# Mutations in a helical minibinder against GroES

The binder covers a patch of the co-chaperonin GroES, from Bacteria candidate phyla, where a loop near the N-terminus runs beside a group of strands. This surface mixes hydrophobic side chains with lysines and an arginine. The 87-residue minibinder meets it with its first and third helices.

Target sequence: MAMKGLKVKPLGDRVLVQELKDETEHGGIVLPEGADSDQDYLKAEVLAVGTDEKEIKVKKGDQVLLNSFSAKKLKLEDQEYLIVKSKDILALLEQ

Starting binder sequence: SNEEEKEAREIIYNVKVIYVTLLMELGGKDPTTDKYKKMLENDPKLYKEIIRELEKLVKLLEKIDMPDVKKTAKELKKTVNLLKAVQ

All structures and binding effects described here are computed predictions, not experimental measurements. Each mutant is compared with the parent, the best design up to that point.

## V20R

Binder Val20, in helix 1, rests against Lys72, Leu74 and Ile83 on the target's strands. Replacing it with arginine has a strongly negative predicted effect. The mutant cannot be placed on the target with confidence. A long, positive side chain probably suits neither the hydrophobic surface nor the neighboring lysine. The parent is kept.

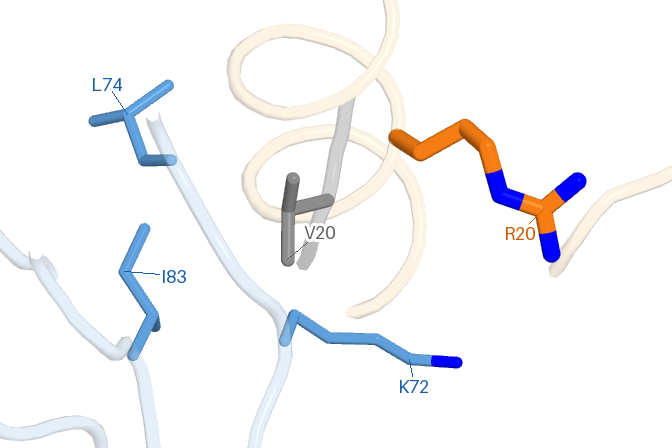
V20R beside target Lys72, Leu74 and Ile83, with the old side chain in gray, the new one in orange and the target's residues in blue. Here and below, any dashes link polar atoms that lie close in one sampled model; the discussion ignores those that don't recur across predictions.

## Y13A

Tyr13 of helix 1 contacts target Leu6, Leu76 and Glu77 and donates a hydrogen bond to the glutamate. The alanine mutant ranks better and becomes the parent. Ala13 still touches both leucines but no longer reaches Glu77, while binder Glu10 gains contact with target Lys7. The ring and its hydrogen bond appear dispensable, and removing their bulk may let the helix settle differently.

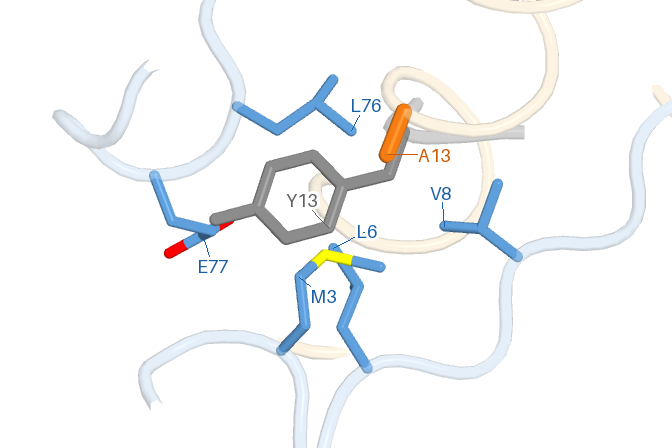
Y13A with target Leu6, Val8, Leu76 and Glu77.

## V20L

This mutation lengthens binder Val20, which sits on target Lys72, Leu74 and Ile83, by one carbon. The mutant is a poorer predicted binder and is set aside. Leu20 keeps the same partners, but binder Val17 loses contact with target Ile83. Even a hydrophobic replacement may hold the helix away from the strands if it is larger than valine.

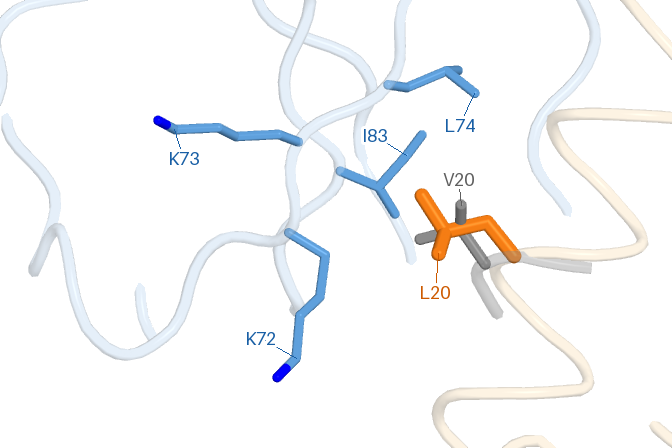
V20L with target Lys72, Leu74 and Ile83.

## N14L

Binder Asn14, in helix 1, lies against target Val8 and hydrogen-bonds to the loop backbone at Lys7 and Lys9. Leucine here is predicted to destabilize the complex greatly, so the parent stands.

Leu14 touches target Leu6 and Val8 but cannot form side-chain hydrogen bonds. Elsewhere, binder Lys16 gains a hydrogen bond to the backbone of target Lys75, binder Ile50 meets target Leu11, and binder Glu10 leaves target Lys7. The new contacts probably cannot make up for leaving the loop backbone without a polar partner.

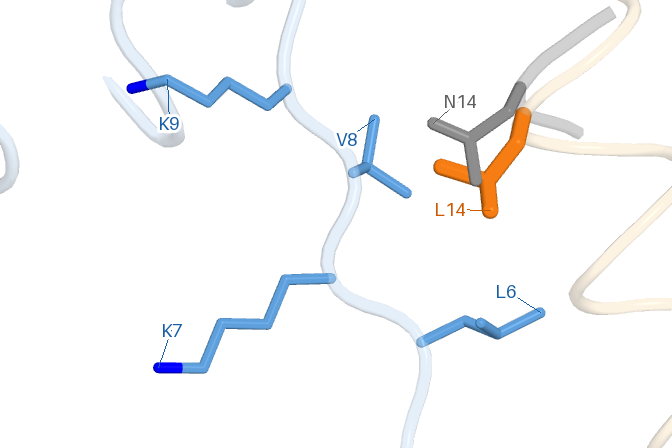
N14L with target Leu6, Lys7, Val8 and Lys9.

## T21Q

Thr21 of helix 1 contacts target Arg14. Changing it to glutamine is predicted to diminish binding sharply, and the mutation is dropped. Gln21 keeps the arginine contact, reaches target Pro10 and Leu11, and hydrogen-bonds to the Leu11 backbone. These gains do not explain the result, although the longer side chain may be strained or costly to bury.

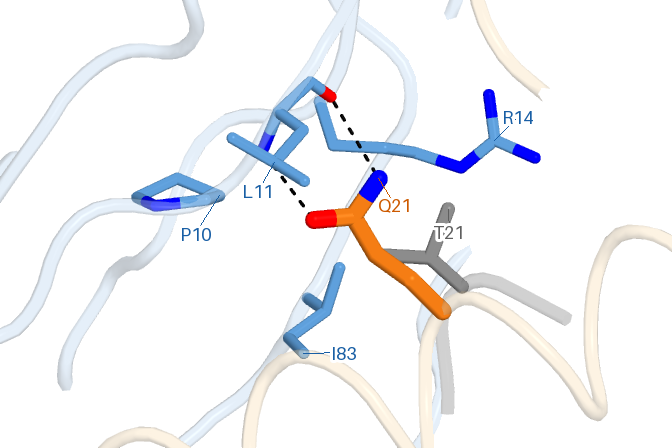
T21Q with target Pro10, Leu11, Arg14 and Ile83.

## M24E/E25Q

In the parent's helix 1, Met24 touches target Lys72, Ile83 and Val84, and Glu25 forms a salt bridge with target Arg14. The double mutant ranks far worse and is not retained. No reliable binding arrangement emerges for it. Neutralizing Glu25 removes a charged partner of the arginine, while replacing Met24 removes hydrophobic surface, and this mutant alone cannot separate the two effects.

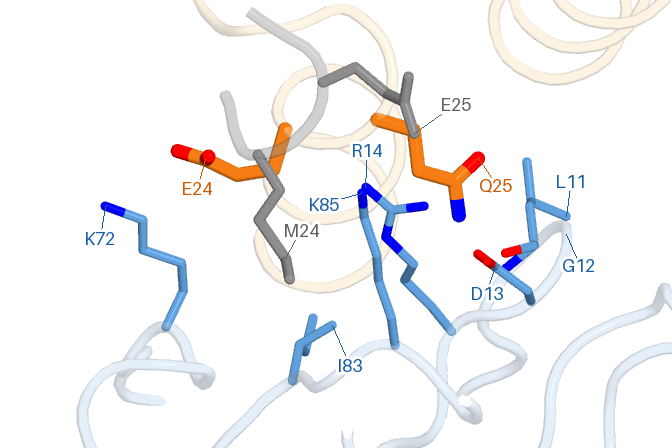
M24E/E25Q laid onto the parent's pose, with target Arg14, Lys72, Ile83 and Lys85.

## I50L

Binder Ile50, in helix 3, only grazes target Leu11. The predicted effect of leucine is negative, leaving the parent unchanged. Leu50 makes fuller contact with Leu11, so the contacts offer no explanation. The altered branching might fit less well among the binder's own helices.

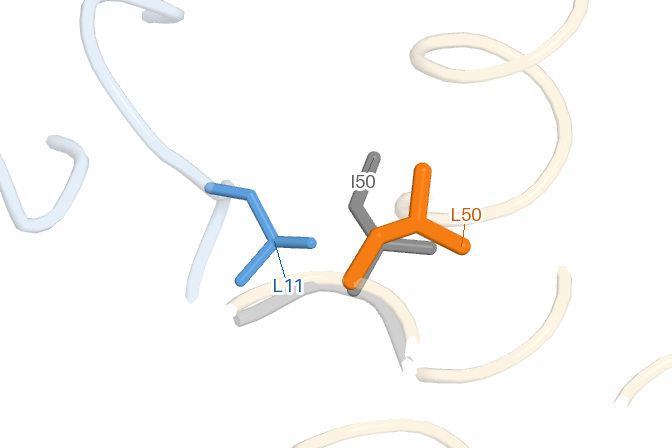
I50L with target Leu11.

## M24E/V58A

This mutant pairs glutamate in place of binder Met24, which contacts target Lys72, Ile83 and Val84, with alanine in place of Val58, a helix 3 residue with no consistent target contact. The pair is predicted to stabilize the complex, and both mutations pass into the new parent.

Glu24 forms a salt bridge with target Arg14 and still touches Lys72, while Ala58 stays out of the interface. Binder Val17 gains contact with target Leu74, and binder Glu10 loses target Lys7. An added acid beside these basic residues is a plausible source of the gain, but neither mutation is tested alone. Since M24E is tolerated here, E25Q becomes the likelier cause of the earlier double mutant's loss.

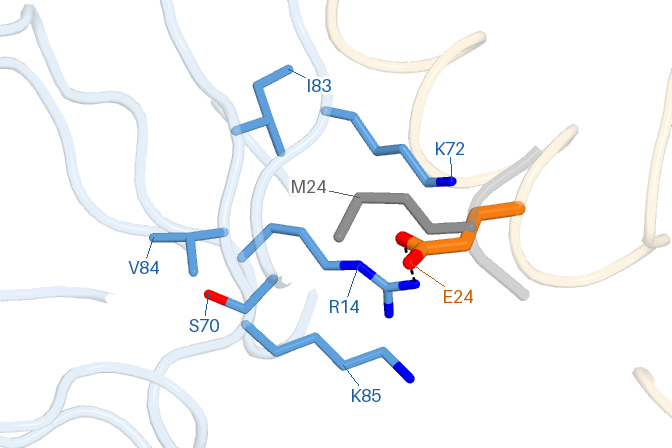
M24E with target Arg14, Lys72, Ile83 and Val84.

## E53D

Glu53 of helix 3 lies against target Leu11. Aspartate, with the same charge and one methylene fewer, gives a much poorer predicted binder and is not adopted. The mutant's position on the target is uncertain. Charge alone seems insufficient: glutamate's longer stem may be needed to cover the leucine, and aspartate also favors helices less.

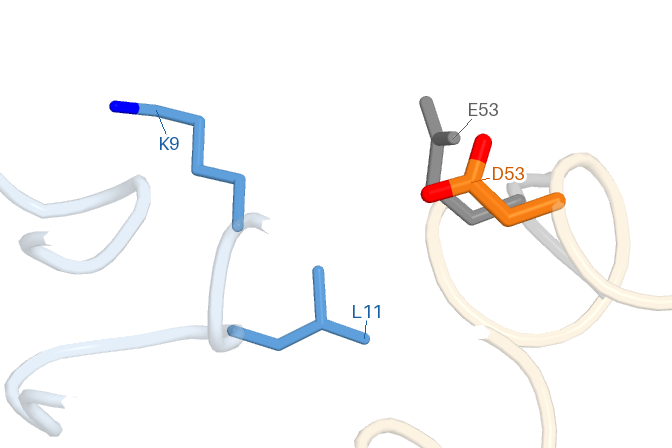
E53D with target Lys9 and Leu11.

## E49Y

Binder Glu49, a turn earlier in helix 3, touches target Leu11 and Thr51 and hydrogen-bonds to the threonine. With tyrosine, the design ranks far below the parent, which is kept. The prediction yields no trustworthy complex. The rigid ring may be too bulky for these loops and unable to reproduce the hydrogen bond.

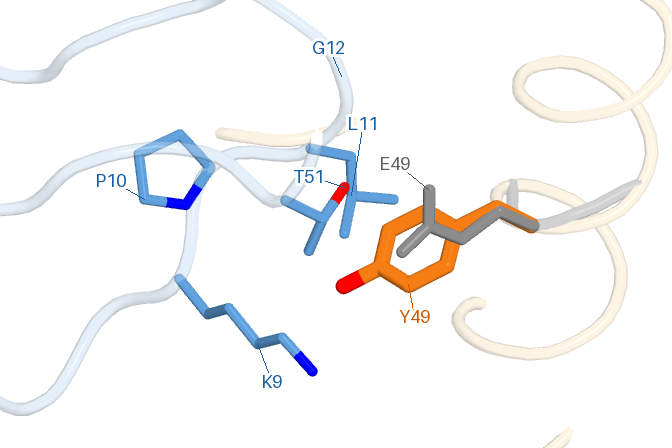
E49Y laid onto the parent's pose, with target Lys9, Leu11 and Thr51.

## V17I

Val17 of helix 1 sits among target Val8, Pro10, Leu74 and Ile83, where the loop meets the strands. The predicted effect of isoleucine is about neutral, and valine stays. Ile17 keeps these contacts and adds target Leu76, while binder Glu10 regains target Lys7. The site seems to have room for an extra carbon without rewarding it.

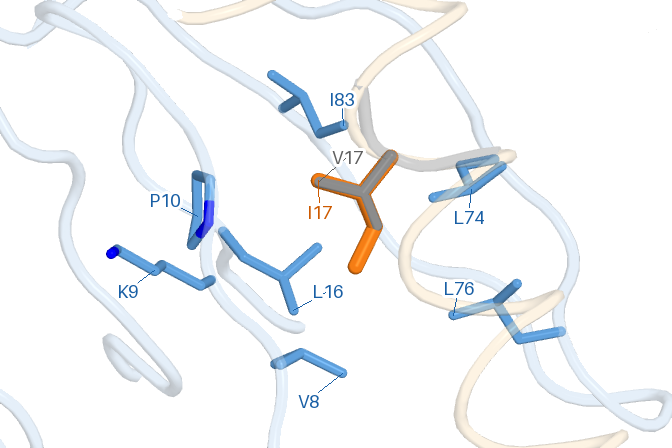
V17I with target Val8, Pro10, Leu74, Leu76 and Ile83.

## E24R

Binder Glu24 pairs with target Arg14 and touches target Lys72. Reversing its charge with arginine is predicted to destabilize the complex severely, so glutamate remains. No dependable placement is found for the mutant. Repulsion from the two basic target residues is the likely cause, consistent with this position accepting both neutral methionine and acidic glutamate.

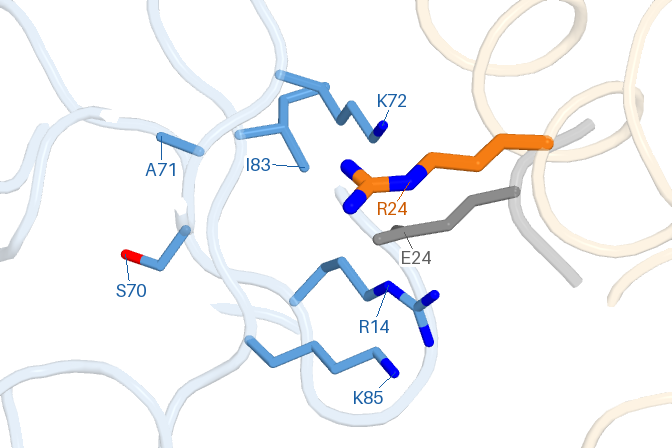
E24R laid onto the parent's pose, with target Arg14, Lys72 and Lys85.

## V20F

Here phenylalanine replaces binder Val20 and its contacts with target Lys72, Leu74 and Ile83. The mutation is predicted to diminish binding greatly and is not carried forward. Phe20 touches Lys72 and Ile83 but misses Leu74, and binder Glu24 loses contact with Lys72. Together with the arginine and leucine mutants, this suggests a space too tight for side chains larger than valine.

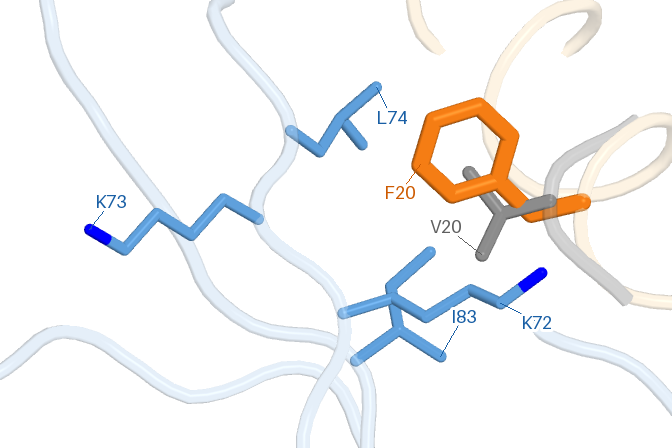
V20F with target Lys72, Leu74 and Ile83.

## N14Q

Glutamine extends binder Asn14, which touches target Val8 and hydrogen-bonds to the backbone of Lys7 and Lys9, while preserving its amide. The mutation is predicted to boost binding, and the mutant becomes the parent.

Gln14 keeps the Val8 contact and the bond to Lys9 but gives up the bond to Lys7. Binder Ala13 also loses target Leu6. The contacts do not account for the gain, which may reflect glutamine's greater helix preference or a more relaxed bonding geometry. Comparison with leucine suggests that an amide able to bond to the loop is the important feature.

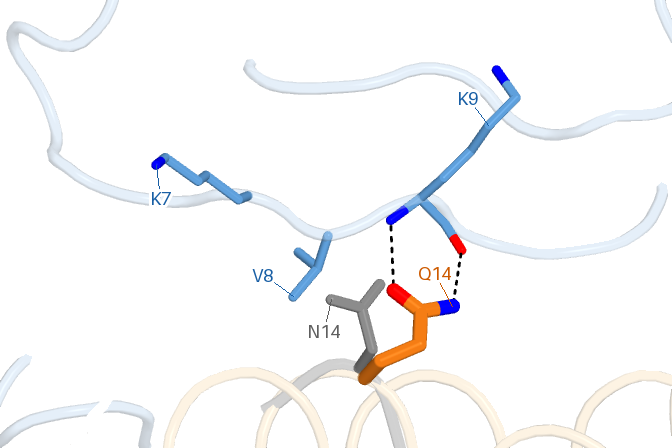
N14Q with target Lys7, Val8 and Lys9.

## K16Q

Lys16 of helix 1 rests on target Leu76. The glutamine mutant ranks about the same as the parent, so lysine is retained. Gln16 touches the same leucine, suggesting that the side chain's aliphatic stem supplies the contact and its charge matters little.

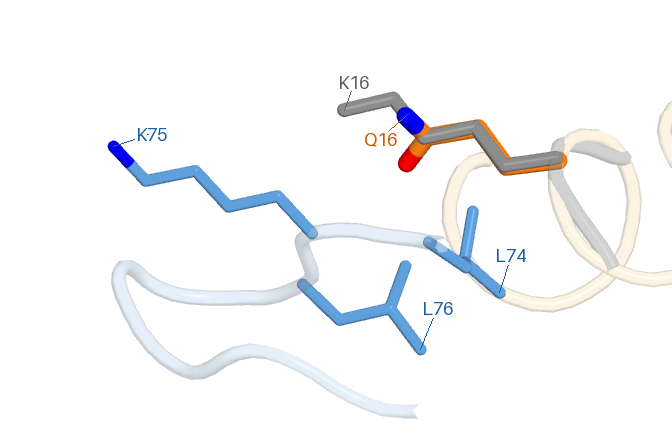
K16Q with target Leu74, Lys75 and Leu76.

## E25Y

Binder Glu25 forms a salt bridge with target Arg14. Substituting tyrosine has a large negative predicted effect, and the parent is kept. Tyr25 hardly reaches the arginine, and the salt bridge is gone. Both mutants that remove this acid rank far worse, which points to the charge pair as an important anchor.

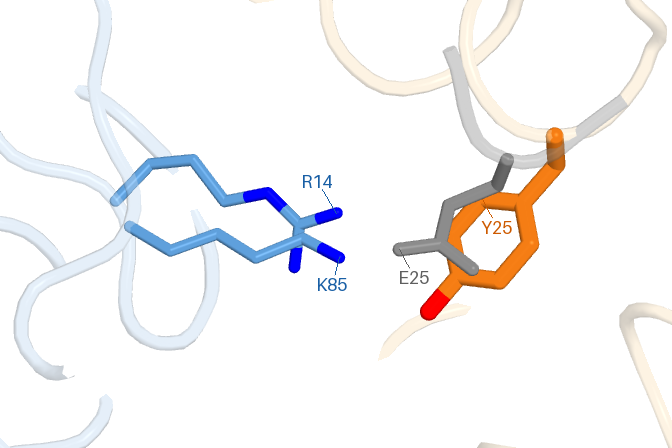
E25Y with target Arg14 and Lys85.

## The final design

The best design overall is Y13A/N14Q/M24E/V58A. It is a far better predicted binder than the starting design, and its interface is modelled with confidence.

Final binder sequence: SNEEEKEAREIIAQVKVIYVTLLEELGGKDPTTDKYKKMLENDPKLYKEIIRELEKLAKLLEKIDMPDVKKTAKELKKTVNLLKAVQ

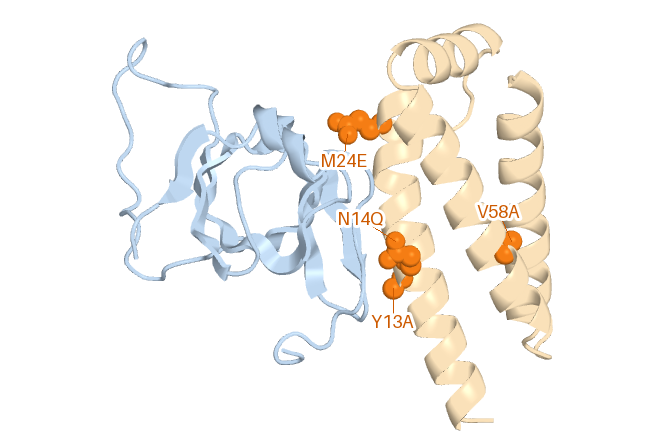
The whole final complex, with the target in pale blue, the binder in pale orange and the side chains that differ from the start as orange spheres.

## What the predictions favor on GroES

The predictions favor compact hydrophobic side chains at the center of helix 1. Binder position 17 takes valine or isoleucine against target Val8, Pro10, Leu74 and Ile83. Position 20 does best with valine against target Lys72, Leu74 and Ile83, and neighboring position 21 prefers threonine to the longer glutamine.

Polar interactions flank this center. Binder position 14 favors an amide, preferably glutamine, that hydrogen-bonds to the backbone of target Lys9. Glutamates at binder positions 24 and 25 pair with target Arg14, although the benefit at 24 is seen only together with V58A. Binder Ile18, Leu46, Glu49 and Glu53 surround target Leu11, with Glu49 also bonding to target Thr51. The first two are untested, while the glutamates are preferred to tyrosine at 49 and aspartate at 53. At the margins, binder position 13 favors alanine over tyrosine, position 50 favors isoleucine over leucine, and position 16 accepts lysine or glutamine.

The changes to avoid in the binder are extra bulk at 20, a hydrophobic replacement for the amide at 14, positive charge at 24 and loss of the acid at 25. Added contacts alone are a poor guide on this surface, where the predictions more often follow side-chain size, charge pairing and hydrogen bonding to the loop.